# Side-chain changes in a minibinder for a DsrE family protein

Target, a DsrE family protein from Rhodospirillales: MMRVMGITLADRSFERAHHAFVLAAGALALGREVVLFGGGLSVAALCRDWSSLDDVGLDQMFQSRGVAGFETLRSAIFELGGEVLACEAGMKASGLTQADLCPSVRICGVTTFLERTIDAQILSL

Starting binder, 74 residues: MLKLSPLLDVIFQYGNLKTIDRMLRSKKLRKIVRKQLKKHLGIDVPEEGAREQLRKILHEMYREYRREERERNQ

This is the structural model for those sequences.
């Protein structure tokens, strides 16, 4: 029995989101349960169209050097069954709705994340 | 160059042989990997005895992945 890993994001940084996805995919590959929560403006990383993130040009540079791209990482997390949550307040602040999010992402409040991650290992990026 | 599914590419890039072995302890993850191998590489691994067969396949693929990575960074 392994601890749940809770991962939270708070801003529009492409790099922070990319690294959070690496950690989530790694933990999932080890058989851990992962809850990933996009707080604040980081909900942009959970949208089908993530082009509003800061520094998105890094994605092409990463891939040209053999580093897994943003879509590749997100696909791995969804395929491995990661639980991905978007902060309701962050969605409101960004003017976004469920239709903007990747299909498996759920909108919820921060207390849902906190409740699901009681006794979890928490990483905040 | 080795063509991988997006999932396997991530696992090989950020993991190692121990990561692969740990992953294959999970029936859920074995099922996912079997689907990935069939879909993207045409490799059909039967459910019975899957853990050891997948281990052999993924270890070989991982070693090839690392070999190609070294060649790219020459």
């Amino acid at each position: 029995m392994m601890r749940v890993m809770g991962i939270t994001l708070a801003d529009r940084s492409f790099e922070r989101a990319h690294h959070a996805f690496v950690l989530a995919a790694g933990a999932l590959a080890l058989g851990r349960e992962v809850v990933l929560f996009g707080g604040g403006l980081s909900v942009a990383a959970l949208c089908r169209d993530w082009s509003s993130l800061d520094d998105v040009g890094l994605d092409q540079m990463f891939q040209s050097r053999g580093v897994a791209g943003f879509e590749t990482l997100r696909s791995a997390i969804f395929e491995l069954g990661g639980e991905v949550l978007a902060c309701e307040a962050g969605m409101k602040a960004s003017g976004l709705t469920q239709a903007d999010l990747c299909p498996s992402v759920r909108i919820c409040g921060v207390t849902t994340f906190l409740e699901r991650t009681i006794d979890a290992q928490i990483l905040s990026l | 160059m080795l063509k991988l599914s997006p999932l396997l590419d991530v696992i090989f890039q950020y993991g190692n042989l121990k990561t692969i072995d740990r992953m294959l302890r999970s029936k859920k993850l074995r099922k996912i990997v079997r689907k990935q191998l069939k879909k993207h590489l045409g490799i059909d691994v039967p459910e019975e005895g899957a853990r050891e067969q997948l281990r052999k396949i993924l270890h070989e693929m991982y070693r090839e992945y690392r070999r190609e990575e070294r060649e790219r960074n020459q």

The target site comprises helical residues V22, A25, G26, L28, A29, L30, T72, L73, A76, E79 and L80, and loop residues M2, G31, G66, V67, A68 and G81. All structures and outcomes here are computed predictions, untested by experiment.

Each mutant is made from the running best, initially the starting binder, and compared with it. Only improvements are carried forward. Residues below are the binder's unless marked as the target's.

## L7F

Problem: In helix 1, L7 rests against target A76 and L80. What does phenylalanine do here?

Solution: The mutation is predicted to be harmful. The mutant cannot be placed reliably on the target, perhaps because the ring is too bulky.

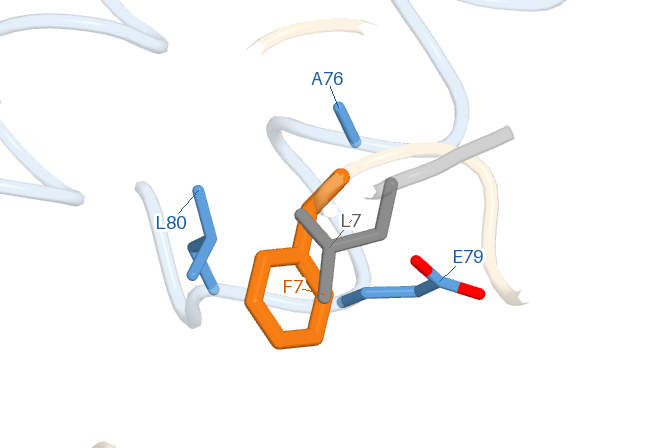
L7F beside target A76, E79 and L80, with the old side chain gray, the new one orange and target residues blue. Here and below, any dashes link polar atoms that lie close in one sampled model; the text counts only contacts that most of the models share.

## L29E

Problem: L29, in helix 3, lies against target A29. How does glutamate fare?

Solution: A harmful effect is predicted. No dependable binding arrangement emerges; a charge probably suits this nonpolar contact poorly.

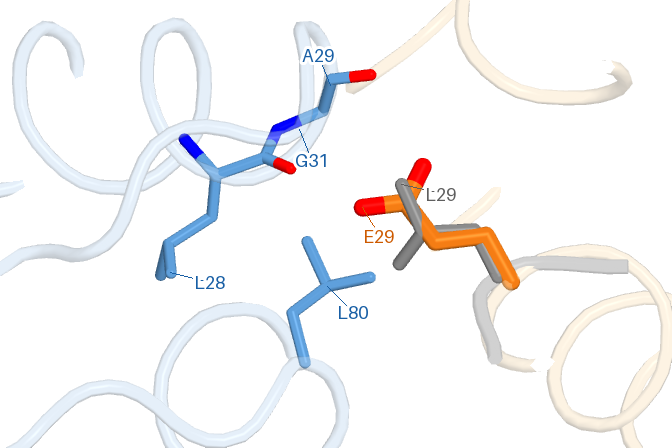
L29E near target L28, A29, G31 and L80.

## Q36N

Problem: Q36, in helix 3, hydrogen-bonds to target E79. What follows from shortening it to asparagine?

Solution: This is predicted to be very helpful, and the mutant becomes the running best. N36 keeps the hydrogen bond, and both it and L7 now nestle against target E79. The shorter amide may allow a closer fit.

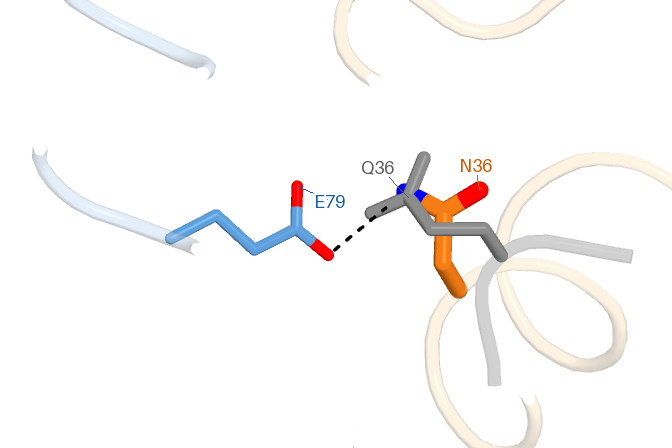
Q36N beside target E79.

## L7V

Problem: L7 now contacts target A76, E79 and L80. How does the smaller valine compare?

Solution: Valine is predicted to be harmful. It keeps those partners, but V10 trades target T72 and L73 for A25, P6 gains target S75 and A76, and N36 loses its packing against target E79. The shorter side chain seems to shift how helix 1 sits.

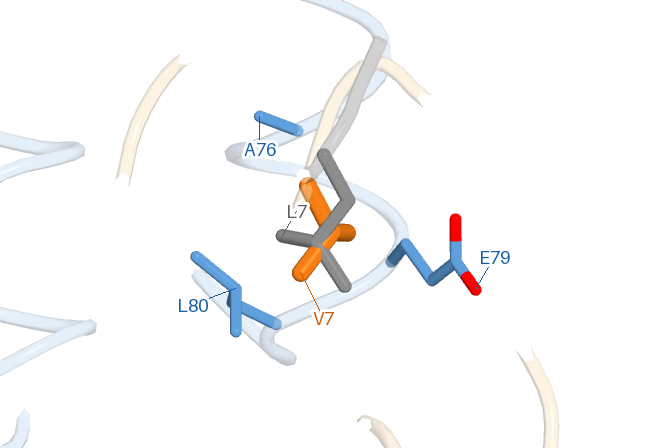
L7V with target A76, E79 and L80.

## Y14L

Problem: Y14, in helix 1, leans on target V22. What happens with leucine?

Solution: The change is predicted to be helpful and joins the running best. L14 reaches target A25 as well as V22, although P6 loses target T72. A branched aliphatic side chain probably fits this nonpolar surface better than a ring.

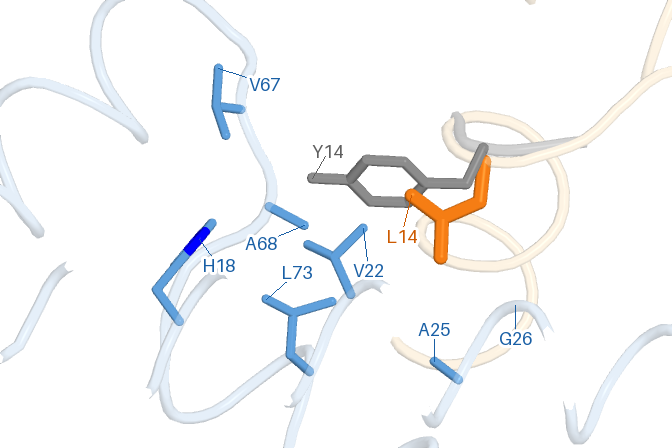
Y14L among target residues including V22, A25 and L73.

## Q13V

Problem: Q13, in helix 1, hydrogen-bonds to the target backbone at G66 and A68 and lies against target V67 and A68. What does valine change?

Solution: It is predicted to be very harmful. V13 only grazes target G66 and A68, and its side chain cannot form hydrogen bonds, which likely explains the loss.

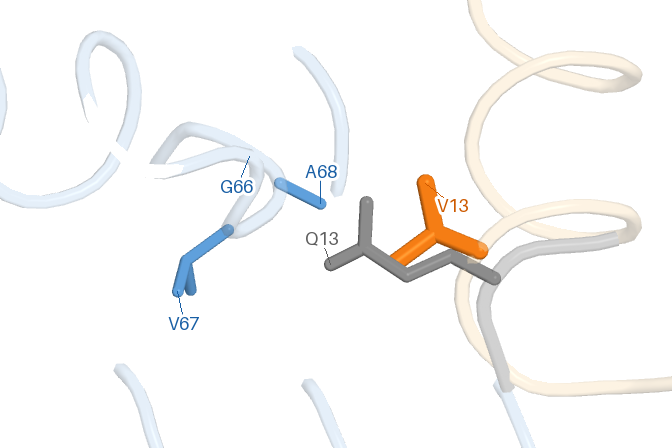
Q13V beside target G66, V67 and A68.

## K28R

Problem: K28, in helix 3, brushes target L80 and G81. How does arginine compare?

Solution: The swap is predicted to be harmless but brings no gain, so K28 stays. R28 hydrogen-bonds to the backbone of target L80, perhaps merely replacing a bond to water.

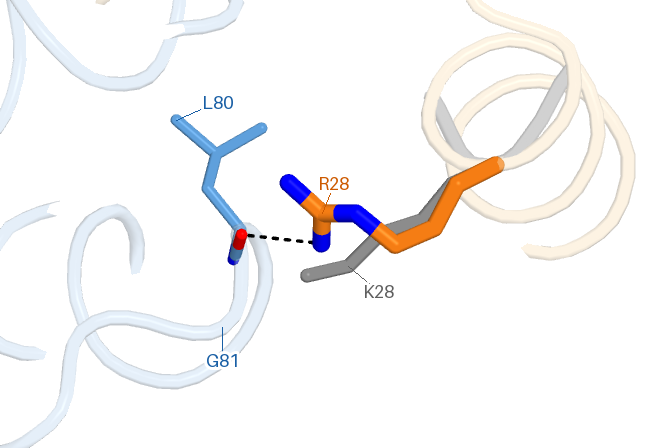
K28R near target L80 and G81.

## L7N

Problem: L7 sits against target A76, E79 and L80. What is the effect of polar asparagine?

Solution: The predicted effect is very harmful. N7 still meets target A76 and hydrogen-bonds to target E79, but leaves target L80, while I32 loses target E79. The new bond apparently cannot replace hydrophobic packing.

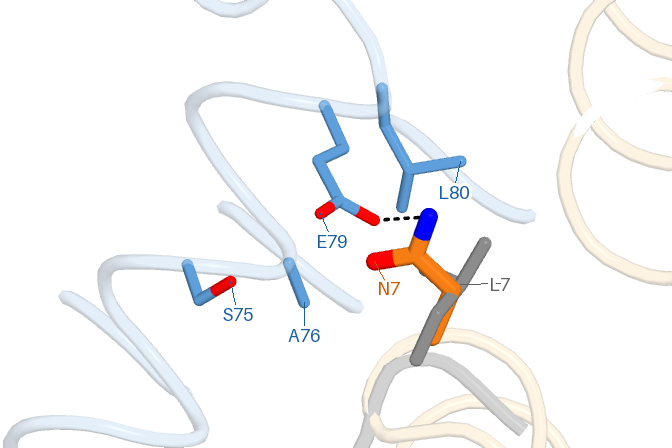
L7N with target S75, A76, E79 and L80.

## V10I

Problem: V10, in helix 1, contacts target T72, L73 and A76. What does isoleucine's extra carbon do?

Solution: It is predicted to be harmful. I10 has the same partners, so the contacts do not explain the result.

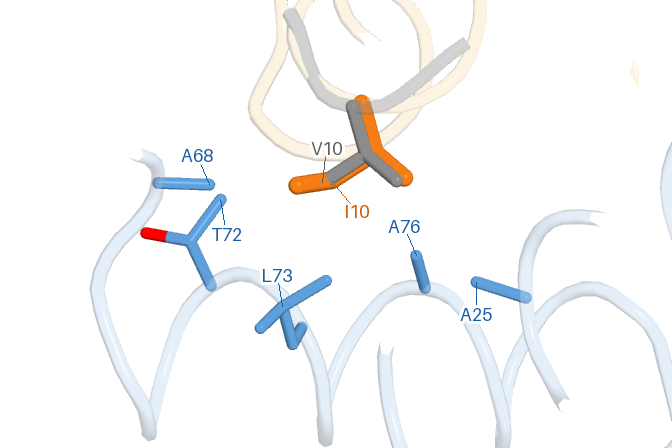
V10I among target residues including T72, L73 and A76.

## D9Y

Problem: D9, in helix 1, has no consistent contact with the target. How does tyrosine fare?

Solution: Predicted to be helpful, D9Y enters the running best. Y9 hydrogen-bonds to the backbone of target G66 and lies against target A68. Its ring plausibly extends the interface onto a loop that aspartate hardly reaches.

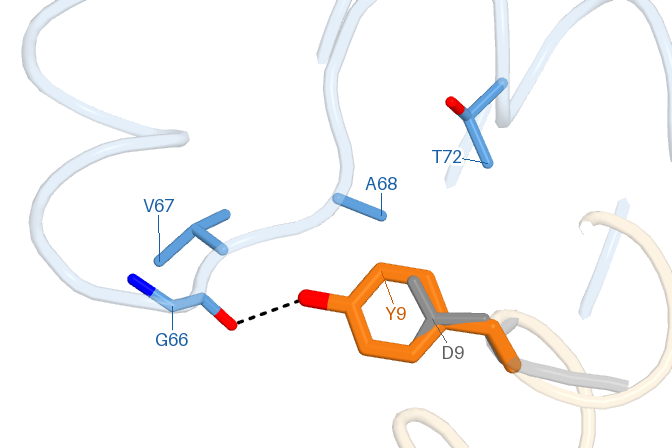
D9Y near target G66, V67, A68 and T72.

## I32H

Problem: I32, in helix 3, rests on target E79 and L80. What happens with histidine?

Solution: Histidine is predicted to be very harmful. H32 keeps contact with target L80 and hydrogen-bonds to the backbone of target E79, but a polar ring is probably a poor substitute for aliphatic packing here.

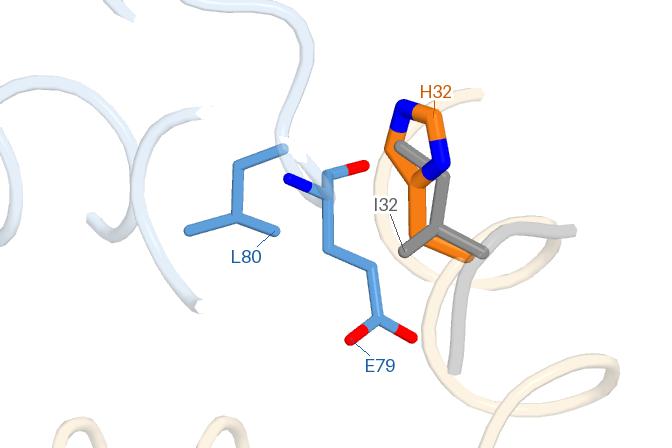
I32H beside target E79 and L80.

## I11R

Problem: I11, in helix 1, makes only glancing contact with target A29. What does arginine do?

Solution: A very harmful effect is predicted, and the binder's position on the target becomes uncertain. A long, charged side chain may be hard to accommodate in these nonpolar surroundings.

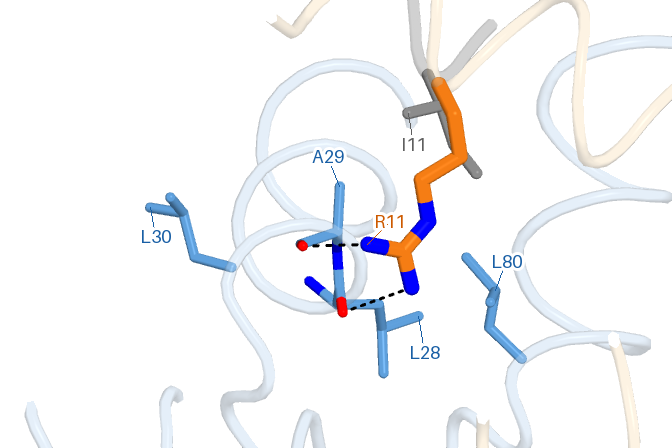
I11R near target L28, A29, L30 and L80.

## K28R with Y9 present

Problem: K28 still skims target L80 and G81. How does arginine fare now that the running best carries Y9?

Solution: Again it is predicted to be harmless, and it is not kept. The hydrogen bond to the backbone of target L80 returns and evidently adds little.

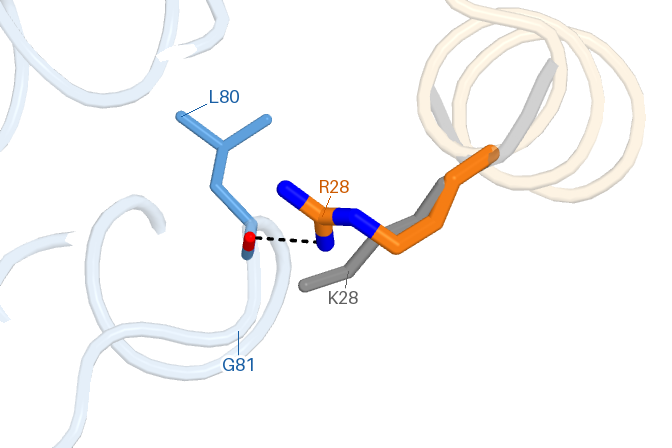
K28R beside target L80 and G81.

## I32V

Problem: I32 contacts target E79 and L80. What follows from trimming it to valine?

Solution: The trim is predicted to be harmless, leaving the running best unchanged. V32 retains target E79 but loses L80, suggesting that aliphatic character matters more here than full reach.

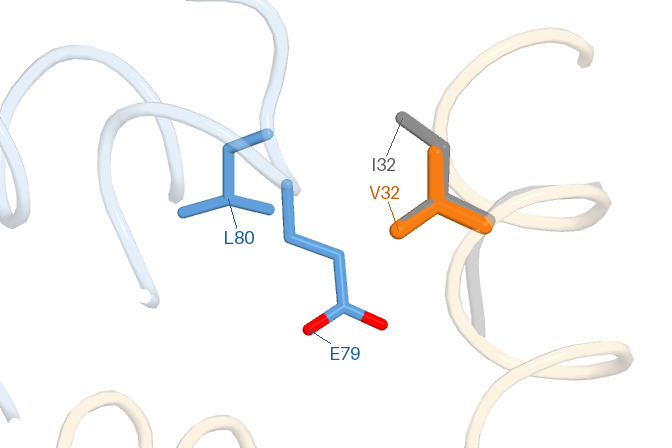
I32V with target E79 and L80.

## L41H

Problem: L41, in helix 3, makes no lasting contact with the target. What does histidine change?

Solution: The prediction is neutral, and L41 stays. Y9 gains contact with target T72, but H41 remains off the interface, which probably explains the indifference.

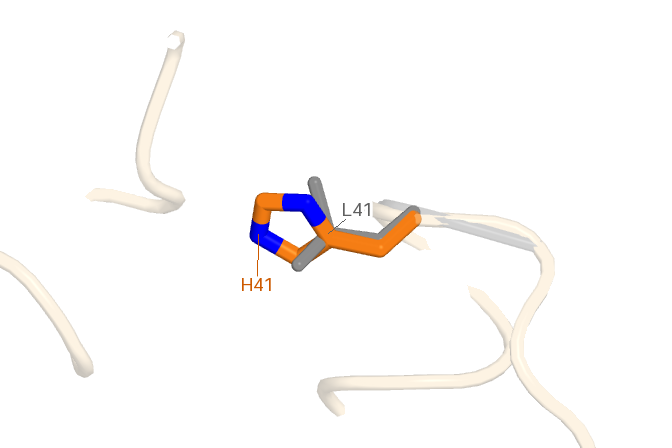
L41H, with no target residue close enough to be drawn.

## Y9F

Problem: Y9 hydrogen-bonds to the backbone of target G66 and rests on target A68. What if its hydroxyl is removed?

Solution: Removal is predicted to be harmless, with no advantage, so Y9 remains. F9 loses the bond but keeps target A68, implying that the ring supplies most of the benefit.

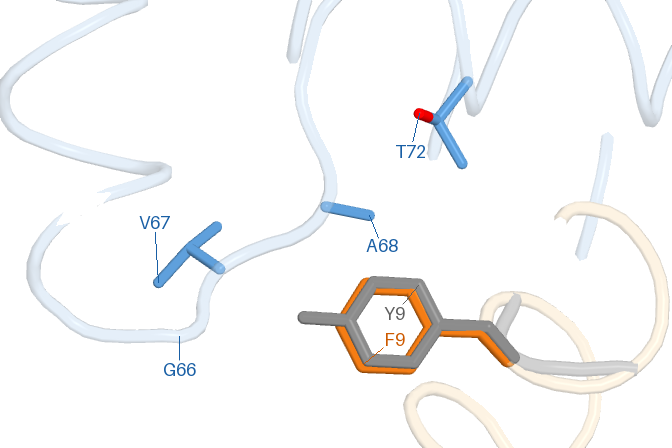
Y9F near target G66, V67, A68 and T72.

## N36H

Problem: N36 both hydrogen-bonds to and presses against target E79. How does histidine compare?

Solution: This mutation is predicted to be harmful. H36 keeps the bond, but neither it nor I32 stays packed against target E79. Like glutamine, histidine may be too large for the closest fit.

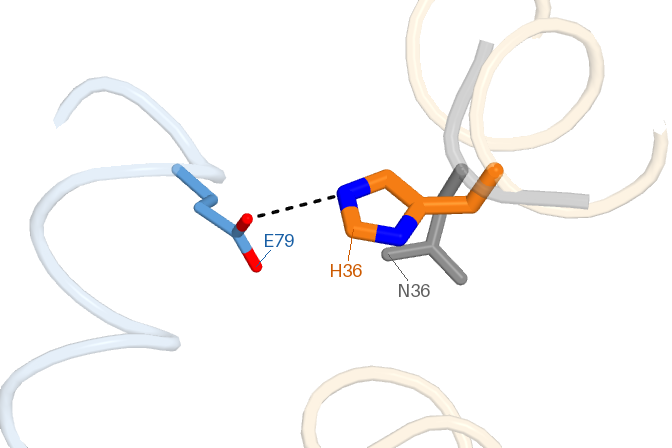
N36H beside target E79.

## I11V

Problem: I11 lightly brushes target A29. What is the effect of valine?

Solution: Valine is predicted to be harmless and is not carried forward. It makes the same faint contact, so a slightly smaller nonpolar residue seems sufficient.

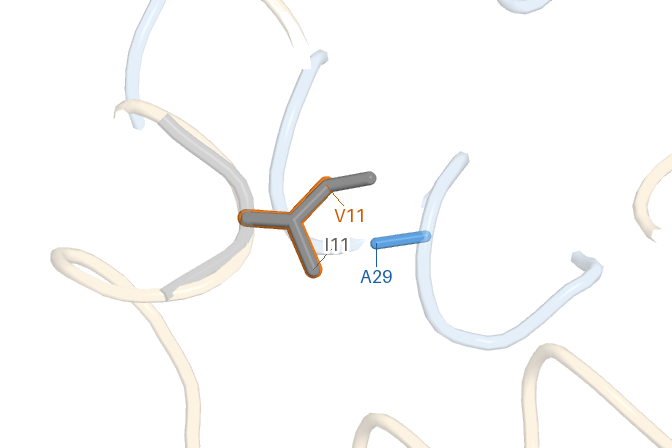
I11V near target A29.

## L14F

Problem: L14 lies against target V22 and A25. What happens with phenylalanine?

Solution: The ring is predicted to be harmful. F14 keeps target V22 but exchanges A25 for L73, and P6 regains target T72. The pattern resembles that of tyrosine, suggesting that aromatic residues miss leucine's fit against target A25.

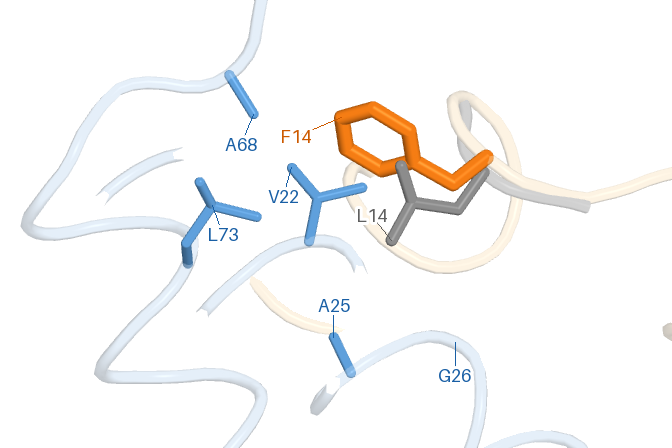
L14F among target residues including V22, A25 and L73.

## The final design: D9Y, Y14L and Q36N

The best design overall carries D9Y, Y14L and Q36N. It is predicted to be far better than the starting binder, and its interface is modelled with confidence.

Final sequence: MLKLSPLLYVIFQLGNLKTIDRMLRSKKLRKIVRKNLKKHLGIDVPEEGAREQLRKILHEMYREYRREERERNQ

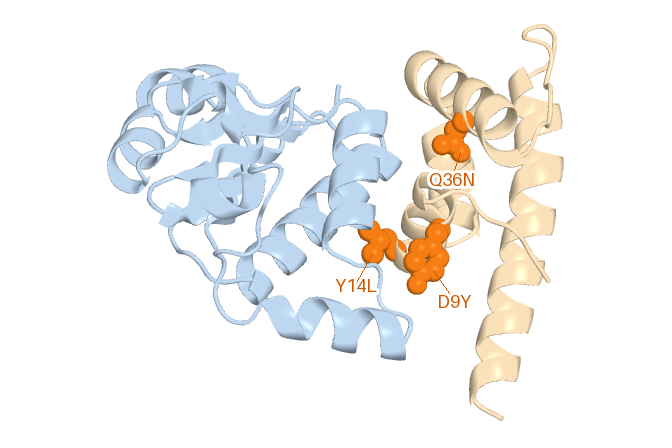
The final complex, with the target pale blue, the binder pale orange and side chains that differ from the start as orange spheres.

## What this target wants from a binder

The predictions favor closely sized aliphatic side chains along helix 1: leucine at 7 against target A76, E79 and L80, valine at 10 against target T72, L73 and A76, and leucine at 14 against target V22 and A25. At the target's G66–A68 loop, they favor glutamine at 13 for hydrogen bonds to the backbone, and tyrosine or phenylalanine at 9.

In helix 3, the preference is for asparagine at 36 and isoleucine or valine at 32, both against target E79. T19 and R22 of helix 2 contact target L30, though neither is varied here.

The predictions argue against charge at 11 or 29, polar replacements at 7 or 32, rings at 7, 14 or 36, shortening L7, enlarging V10 and giving up the Q13 amide. An added hydrogen bond alone promises little: the substitutions that bring one at 7 and 32 also disturb packing, and both are predicted to be very harmful.